The surface this antibody covers belongs to a bacterial protein annotated as a probable Fe(2+)-trafficking protein. It combines helices and loops, with charged and hydrophobic side chains intermingled. Nothing here has been assayed: every structure and every effect on binding is a model's prediction.

Here is the target: MARMVHCVKLGREAEGLEKPPLKGEVGKRIFENVSKDAWRMWLEHSKMLINEYRLDLISEAGQRIWMTELDKYFFSGGTEAAQPPPDYVAPKDKQE

And here is the starting Fv: VH: QVQLVQSGAEVKKTGSSVKVSCKASGYTSTDYYMHWVRQAPGQALEWMGHFDLDDGSIKYNDKFKGRVTLTVDRSMSTAYMELSSLRSEDTAMYYCKTESFFSTYWGQGTMVTVSS VL: DIVMTQSPDSLAVSLGERATINCKSSQSLLSSSNGLNFLTWYQQKPGQPPKLLIYWADFRASGVPDRFSGSGSGTDFTLTISSLQAEDVAVYYCQNSLTGRLTFGQGTKVEIK

The two are predicted to dock like this:
């Protein structure tokens, strides 16, 4: 029997992830509150964010945006449009 | 902004040792691996081992049979790879690289040339 | 260790044509915890360190042209260059990072036909 969670994104009981998908408190929150299907939806949504805003997930700034948008997607009701922070610089403008 | 800066090129004789340094800057956490990867001229990339910056554990590629020693000086933010009992086939470009859930960065490489 | 096998070993493609590189892993790279494939693609030109192209199998790194794309899951992965440019002449490597022990494909050399 698959592990079930009350998925905050779907608003119902659904099959949960087998393990926390990320380290730390955010990973625990997702594990406890986000279904496998909703997590896959986030991964696809995040590809759109990366492409539209040219996010560099390799940079710390890009990671903060990705994590911030993840939190909004699942835990803020998901109605806020995704935006990079005002001081984010696209990777091709960033010095290595 | 993460940077990995390696020590300069080395010319060594067979039977000696080399110690390559890799200074890491721009990290705000220790939740990453420091890997060492080498590439002999015209050859594929070869993993040598890693140091886990989070828990301090170390893993080696058994191919090197204890000739590799990985250390980290946390106060200097510098990782070290020492390869002992050098052979001519150890002539290669040696890279440090970091690996975390989100990111990978490579050092510029350190050429080590081993001659008799 | 997870063995990574690339094919072909070398590839000659006319300018503007599609280049396709395959990578097979001896074990699945799909993480059961987060649903990501821990497969990375690199481009390497002579005298340079590898340059990141694709991570998590199909996420394009920032600054990488749209003509590069990754696909596949589990044990079978593909790097596609939709319209080969002169600057794309290089050796391409796949890398497993599912475990703390990295393993690399043997490389695929891409040349202009």
């Amino acid at each position: 029997m698959a592990r079930m969670v009350h998925c905050v994104k779907l608003g119902r009981e659904a099959e949960g992830l087998e393990k926390p998908p990320l380290k730390g408190e955010v990973g625990k929150r997702i594990f406890e509150n986000v279904s496998k299907d909703a997590w896959r939806m986030w991964l696809e949504h995040s590809k759109m964010l990366i492409n539209e805003y040219r996010l560099d997930l390799i940079s710390e700034a890009g990671q903060r945006i990705w994590m911030t948008e993840l939190d909004k997607y699942f835990f803020s009701g998901g109605t806020e449009a995704a935006q990079p922070p005002p001081d984010y610089v696209a990777p091709k403008d960033k010095q290595e | 902004q993460v940077q990995l800066v390696q020590s300069g090129a080395e010319v060594k004789k067979t039977g000696s040792s080399v110690k390559v340094s890799c200074k890491a800057s721009g990290y705000t956490s220790t939740d990453y691996y420091m890997h060492w990867v080498r590439q002999a001229p015209g050859q594929a990339l070869e993993w040598m081992g890693h140091f886990d910056l989070d828990d301090g554990s170390i893993k080696y590629n058994d191919k090197f049979k204890g000739r590799v020693t990985l250390t980290v000086d946390r106060s200097m933010s510098t990782a070290y790879m020492e390869l002992s009992s050098l052979r001519s086939e150890d002539t290669a470009m040696y890279y440090c690289k970091t690996e975390s859930f989100f990111s990978t960065y490579w050092g510029q490489g350190t050429m080590v040339t081993v001659s008799s | 260790d997870i063995v990574m096998t690339q094919s072909p070993d070398s590839l000659a493609v006319s300018l503007g044509e599609r280049a396709t590189i395959n990578c097979k892993s001896s074990q699945s790279l799909l993480s059961s915890s987060n649903g990501l494939n821990f497969l990375t693609w690199y481009q390497q030109k002579p005298g340079q360190p590898p340059k990141l192209l694709i991570y998590w199998a199909d996420f394009r790194a920032s600054g990488v042209p749209d003509r590069f794309s990754g696909s596949g899951s589990g044990t079978d992965f593909t790097l596609t260059i939709s319209s080969l440019q002169a600057e794309d002449v290089a050796v391409y490597y796949c890398q497993n990072s599912l475990t703390g022990r990295l393993t690399f494909g043997q490389g695929t050399k891409v040349e202009i036909k």

Numbering runs sequentially along each chain. Antibody residues carry VH or VL, and all others belong to the target. The starting design, our current lead, cannot be placed on the target with confidence.

We begin with VL Ser32→Gly in CDR-L1, plus VL Trp56→Phe and VL Ser62→Arg in CDR-L2. Owing to these replacements, the complex is predicted to weaken. Neither design docks reliably, so contacts cannot tell us why.

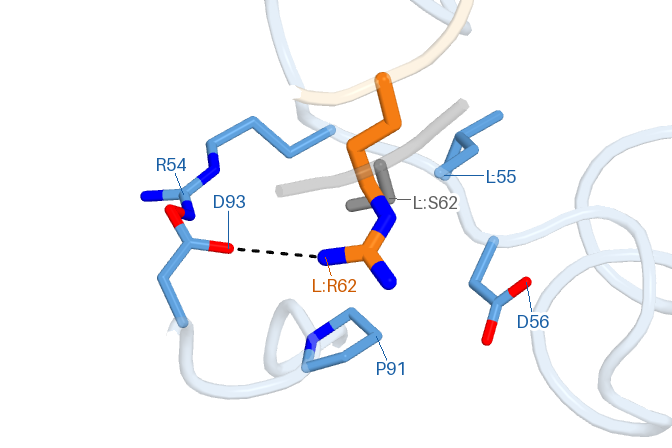
VL Ser62→Arg near target Arg54, Leu55 and Asp56, with the old side chain gray, the new one orange and the target's residues blue. Dashes in these pictures mark polar contacts in a single prediction; the text counts only contacts that most of the models share.

Summary for VH Gly26→His, in CDR-H1: a neutral change in predicted binding. Adding a ring where there was no side chain leaves the placement uncertain, and we keep the current lead.

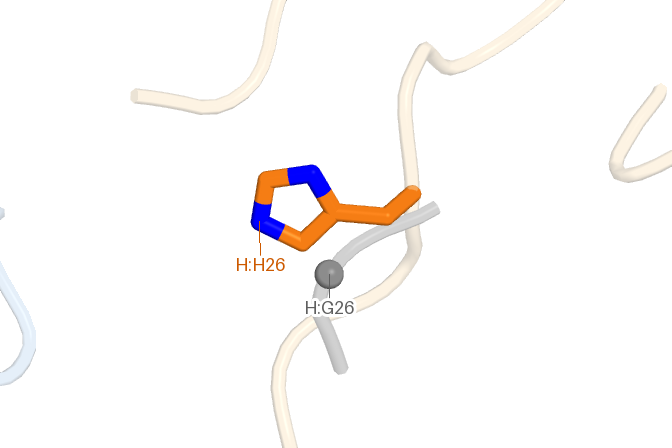
VH Gly26→His, with no target residue near enough to be drawn.

If VH Tyr27→Arg is made next door, binding is likely to be comparable. Trading an aromatic ring for a positive charge yields no dependable pose either, and we leave it behind.

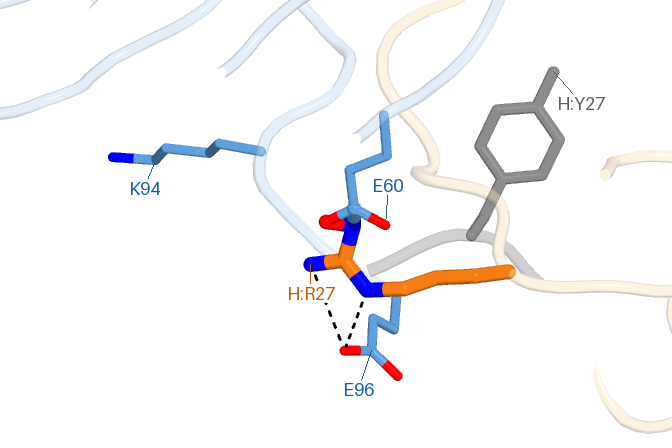
VH Tyr27→Arg with target Glu60, Lys94 and Glu96.

Owing to VL Phe59→Met, in CDR-L2, the modelled complex strengthens. A credible pose now appears, with the methionine lying against Lys47 and Ile50 on a target helix. A flexible hydrophobic chain may fit there more easily than a rigid ring. This becomes the current lead.

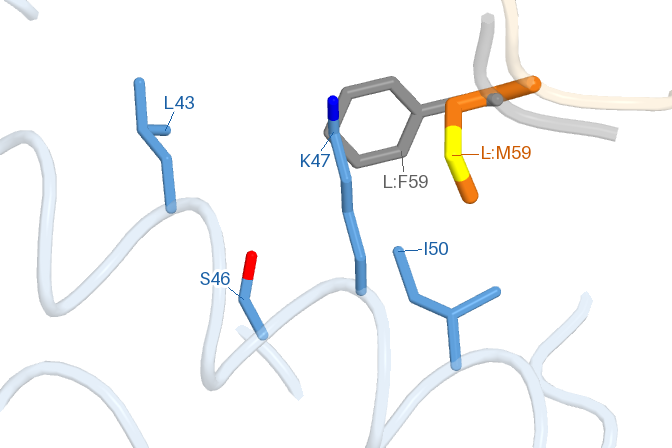
VL Phe59→Met with target Leu43, Ser46, Lys47 and Ile50.

Summary for VL Ser32→Tyr, in CDR-L1: a predicted setback. The serine only grazes Glu18, yet with tyrosine the pose becomes uncertain. Perhaps the loop has no room for a large ring here.

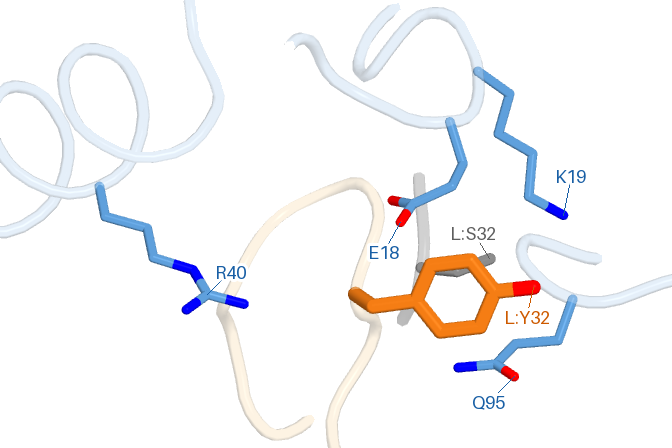
VL Ser32→Tyr with target Glu18, Lys19 and Arg40.

If VL Asp58→Gln is made in CDR-L2, binding is likely to be poorer. The aspartate forms a salt bridge with Lys47, which neutral glutamine cannot reproduce. That loss may be why the docking is no longer reliable.

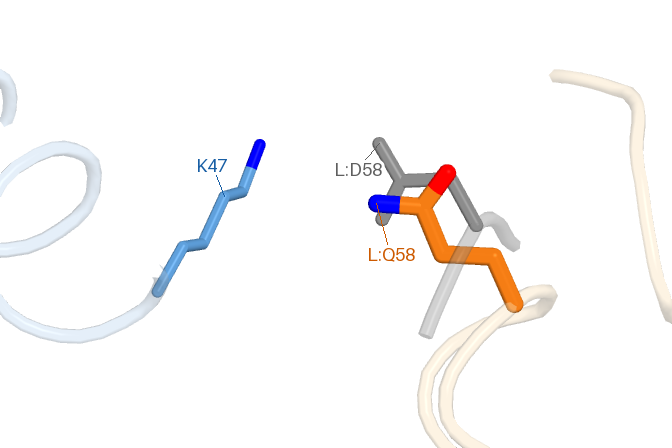
VL Asp58→Gln with target Lys47.

The next round combines VH Phe101→Tyr and VH Ser103→Gly in CDR-H3 with VL Asp58→Asn. Owing to these three, the complex is predicted to weaken sharply. In the current lead, VH Phe101 rests on Leu22 and Trp66, VH Ser103 meets Ile58, and VL Asp58 pairs with Lys47. The variant has no trustworthy pose. A hydroxyl among hydrophobic groups, a looser loop or the missing charge could each contribute.

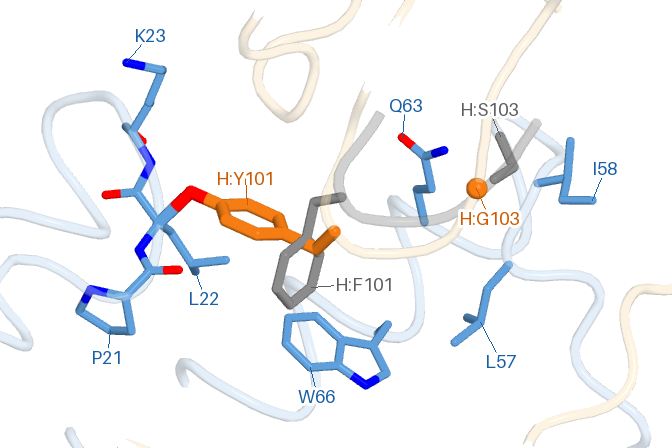
VH Phe101→Tyr and VH Ser103→Gly with target Leu22, Ile58, Trp66 and their neighbours.

Summary for VH Asp52→Trp, in CDR-H2: a setback in the model. The aspartate makes a salt bridge with Lys23, and with a bulky, uncharged indole in its place the pose is in doubt. That lysine seems to favor an acidic partner.

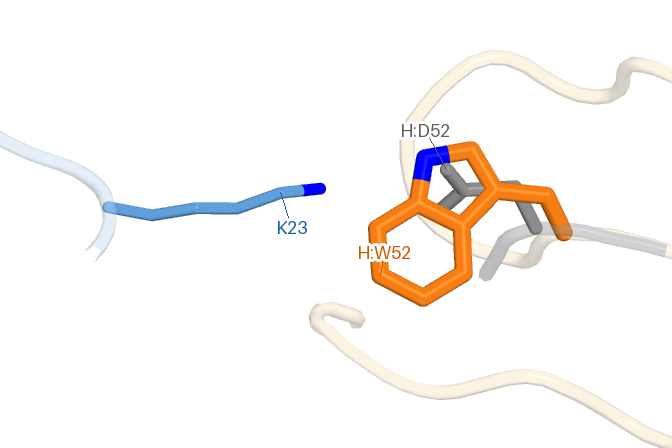
VH Asp52→Trp with target Lys23.

If VL Ser33→Asp is made in CDR-L1, binding is likely to be far better. The serine merely brushes Leu17 and the stretch from Lys19 to Pro21. In a shifted pose, the aspartate sits against Leu17 and Glu18, hydrogen-bonds to the backbone of Glu18 and Lys19, and forms a salt bridge with Lys36. These gains apparently outweigh the like charge of nearby Glu18.

The neighbours adjust too. VL Ser32 gains hydrogen bonds to Lys36 and Arg40, and VH Tyr33 meets Lys23, while VL Asn34 gives up Pro21 and its backbone bond to Trp39. We carry this design forward.

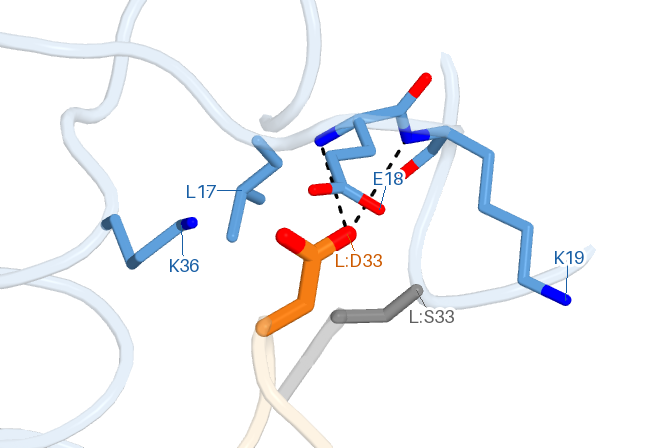
VL Ser33→Asp with target Leu17, Glu18, Lys19 and Lys36, the old binder laid onto the new pose.

Owing to VL Leu36→Phe, further along CDR-L1, the complex is expected to weaken greatly. The leucine nestles against Leu43, whereas phenylalanine leaves no convincing pose. Both are hydrophobic, so shape or size is the likely problem.

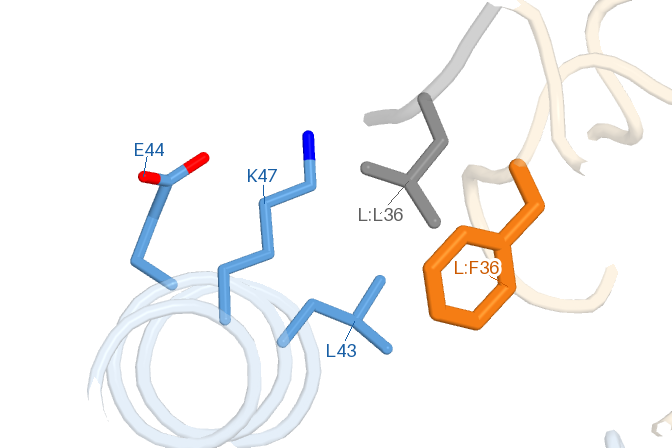
VL Leu36→Phe with target Leu43, Glu44 and Lys47.

Summary for VL Gly35→Gln, in the same loop: a computed setback. Glycine hardly reaches Arg40 and glutamine leans on it, but the hydrogen bond from VL Ser32 to Lys36 disappears. The added contact apparently does not pay for the disturbance.

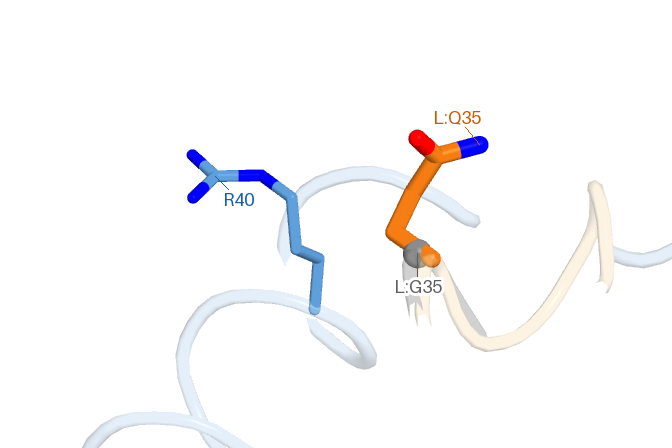
VL Gly35→Gln with target Arg40.

If VH Asp54→Glu in CDR-H2 is made together with VL Ser32→Glu and VL Asp33→Ile, binding is likely to be far poorer. VH Glu54 adds a salt bridge to the existing contact with Lys23. However, VL Glu32 loses the bond to Lys36, and VL Ile33 exchanges the aspartate's whole polar network for packing against Lys19 and Pro21. VL Trp56 also leaves Lys47. I suspect the lost network most, though this round cannot isolate it.

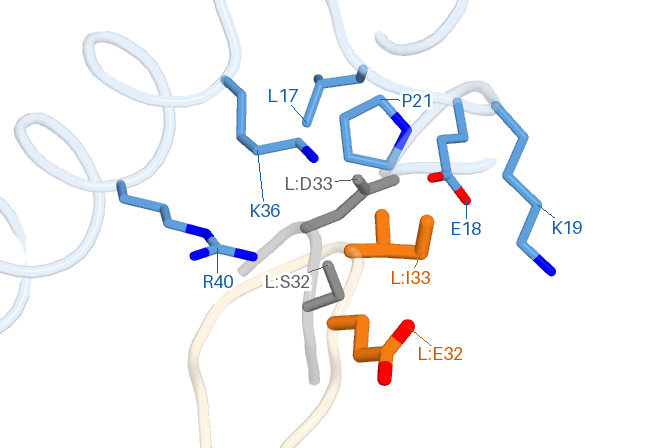
VL Asp33→Ile and VL Ser32→Glu with target Lys19, Pro21, Lys36 and Arg40.

Owing to VL Asn34→Asp, in CDR-L1, the predicted complex strengthens. Both side chains hydrogen-bond to Trp39 and touch Leu43, but the backbone of VL Asp33 now also bonds to Arg40. An extra negative charge near that arginine plausibly helps seat the loop. This is our new current lead.

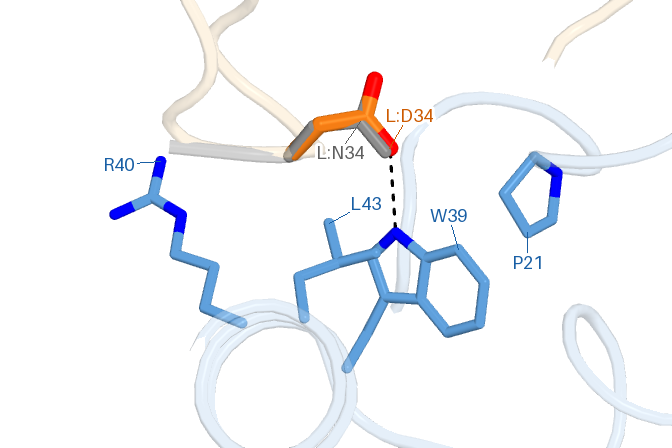
VL Asn34→Asp with target Pro21, Trp39, Arg40 and Leu43.

Summary for VL Met59→Ser, back in CDR-L2: a setback for predicted binding. Methionine spans Lys47 and Ile50, while serine makes no lasting contact. VL Trp56 loses Lys47 too, although VL Leu52 picks up Ile58. Serine is probably too short and polar for this patch.

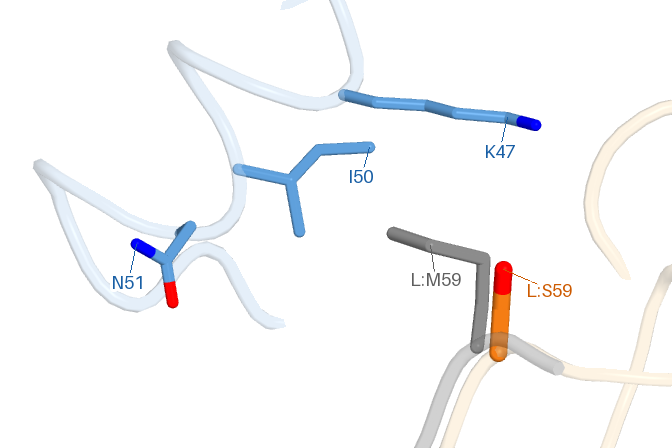
VL Met59→Ser with target Lys47, Ile50 and Asn51.

If VH Phe101→Thr, VL Asp33→Glu and VL Asp34→Asn are made together, binding is likely to be much poorer. No reliable pose survives. Threonine lacks the ring that covers Leu22, Leu43 and Trp66, glutamate may be too long for the backbone bonds at Glu18 and Lys19, and asparagine undoes an earlier gain. We cannot apportion the blame.

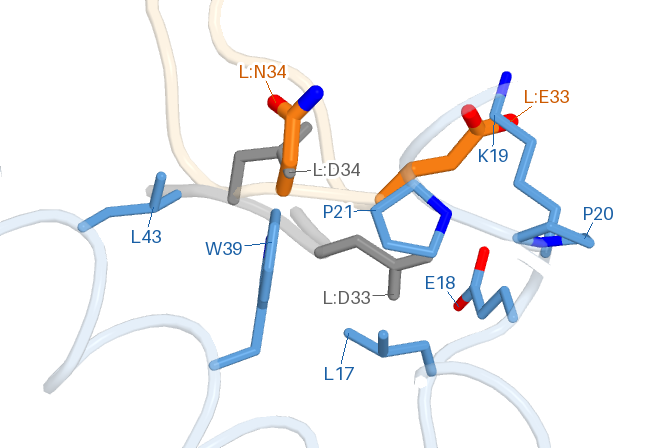
VL Asp33→Glu and VL Asp34→Asn, laid onto the earlier pose, with target Glu18, Lys19, Trp39 and Leu43.

Now take VH Thr28→Phe in CDR-H1, VH Phe102→Val in CDR-H3 and VL Gly35→Asp. Owing to this trio, the modelled complex strengthens. VH Phe28 drops the threonine's contact with Glu60, which VH Tyr27 takes up. VH Val102 keeps Leu57, Gln63 and Trp66 but releases Met67. VL Asp35 lies against Arg40, where its charge may suit better than neutral glutamine.

Elsewhere, VH Tyr32 gains a hydrogen bond to Gln63 and VH Phe101 reaches Trp39, while VH Asp31 leaves Lys23 and VH Ser103 leaves Ile58. All three replacements enter the current lead, and none can claim the credit alone.

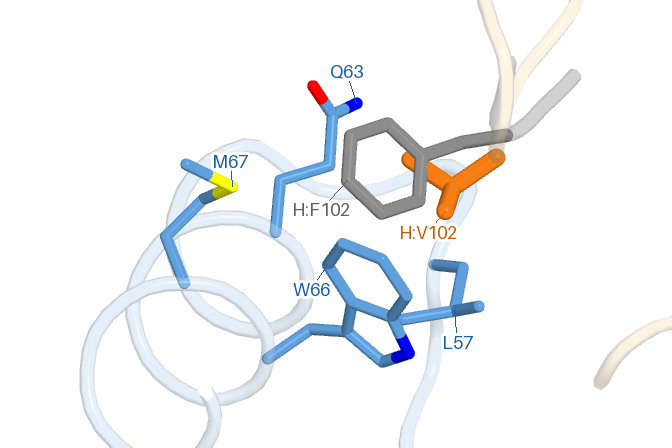
VH Phe102→Val with target Leu57, Gln63, Trp66 and Met67.

Summary for VL Ser32→Gly, this time alone: a neutral change in the prediction. By now this position holds Arg40 only through a backbone hydrogen bond, which glycine makes as well. The serine stays.

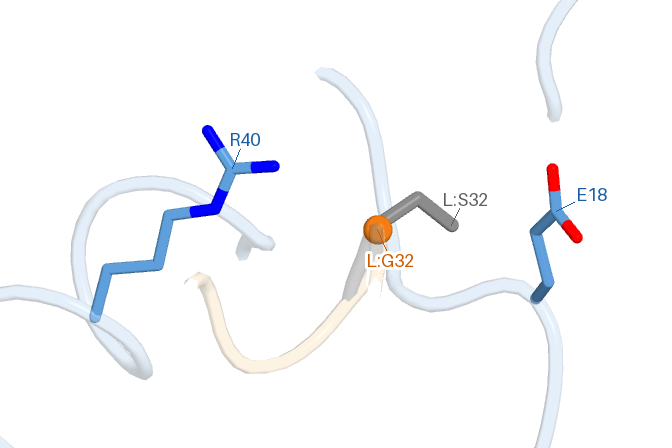
VL Ser32→Gly with target Glu18 and Arg40.

The best design overall carries VH Thr28→Phe and Phe102→Val, with VL Ser33→Asp, Asn34→Asp, Gly35→Asp and Phe59→Met. It has a confidently modelled interface and is predicted to bind far better than the start.

Here is its sequence: VH: QVQLVQSGAEVKKTGSSVKVSCKASGYFSTDYYMHWVRQAPGQALEWMGHFDLDDGSIKYNDKFKGRVTLTVDRSMSTAYMELSSLRSEDTAMYYCKTESFVSTYWGQGTMVTVSS VL: DIVMTQSPDSLAVSLGERATINCKSSQSLLSSDDDLNFLTWYQQKPGQPPKLLIYWADMRASGVPDRFSGSGSGTDFTLTISSLQAEDVAVYYCQNSLTGRLTFGQGTKVEIK

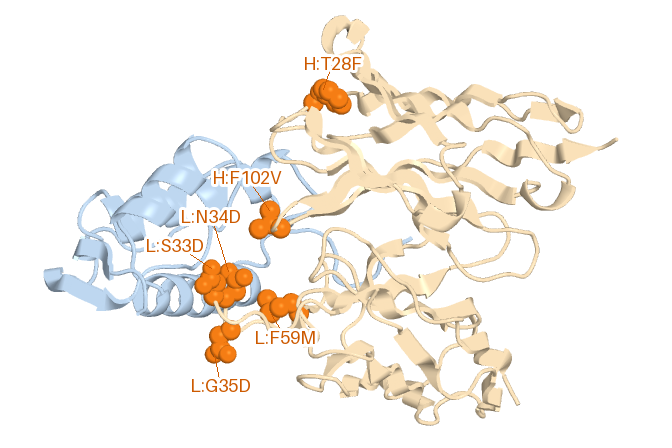
The whole final complex, with the target pale blue, the binder pale orange and the side chains that differ from the start as orange spheres.

So what does this target want? The predictions favor an acidic CDR-L1 facing Lys36, Trp39 and Arg40, above all aspartate at VL 33, supported by aspartate at VL 34. A third at VL 35 is compatible, though untested alone. They also favor aspartate at VH 52 for Lys23, methionine at VL 59 for Lys47 and Ile50, and leucine at VL 36 for Leu43. In CDR-H3, VH Phe101 and VH Val102 cover the hydrophobic patch around Trp66, while VH Tyr32, VH Ser103 and VH Tyr105 hydrogen-bond to Gln63.

The predictions argue against large rings at VL 32, VL 36 and VH 52, glutamine at VL 35, and serine at VL 59. Be wary too of neutralizing VL Asp58, although its early salt bridge is absent from the final model, and of replacing VH Phe101 or VL Asp33, whose removal is tested only in combinations but each time brings a large predicted loss.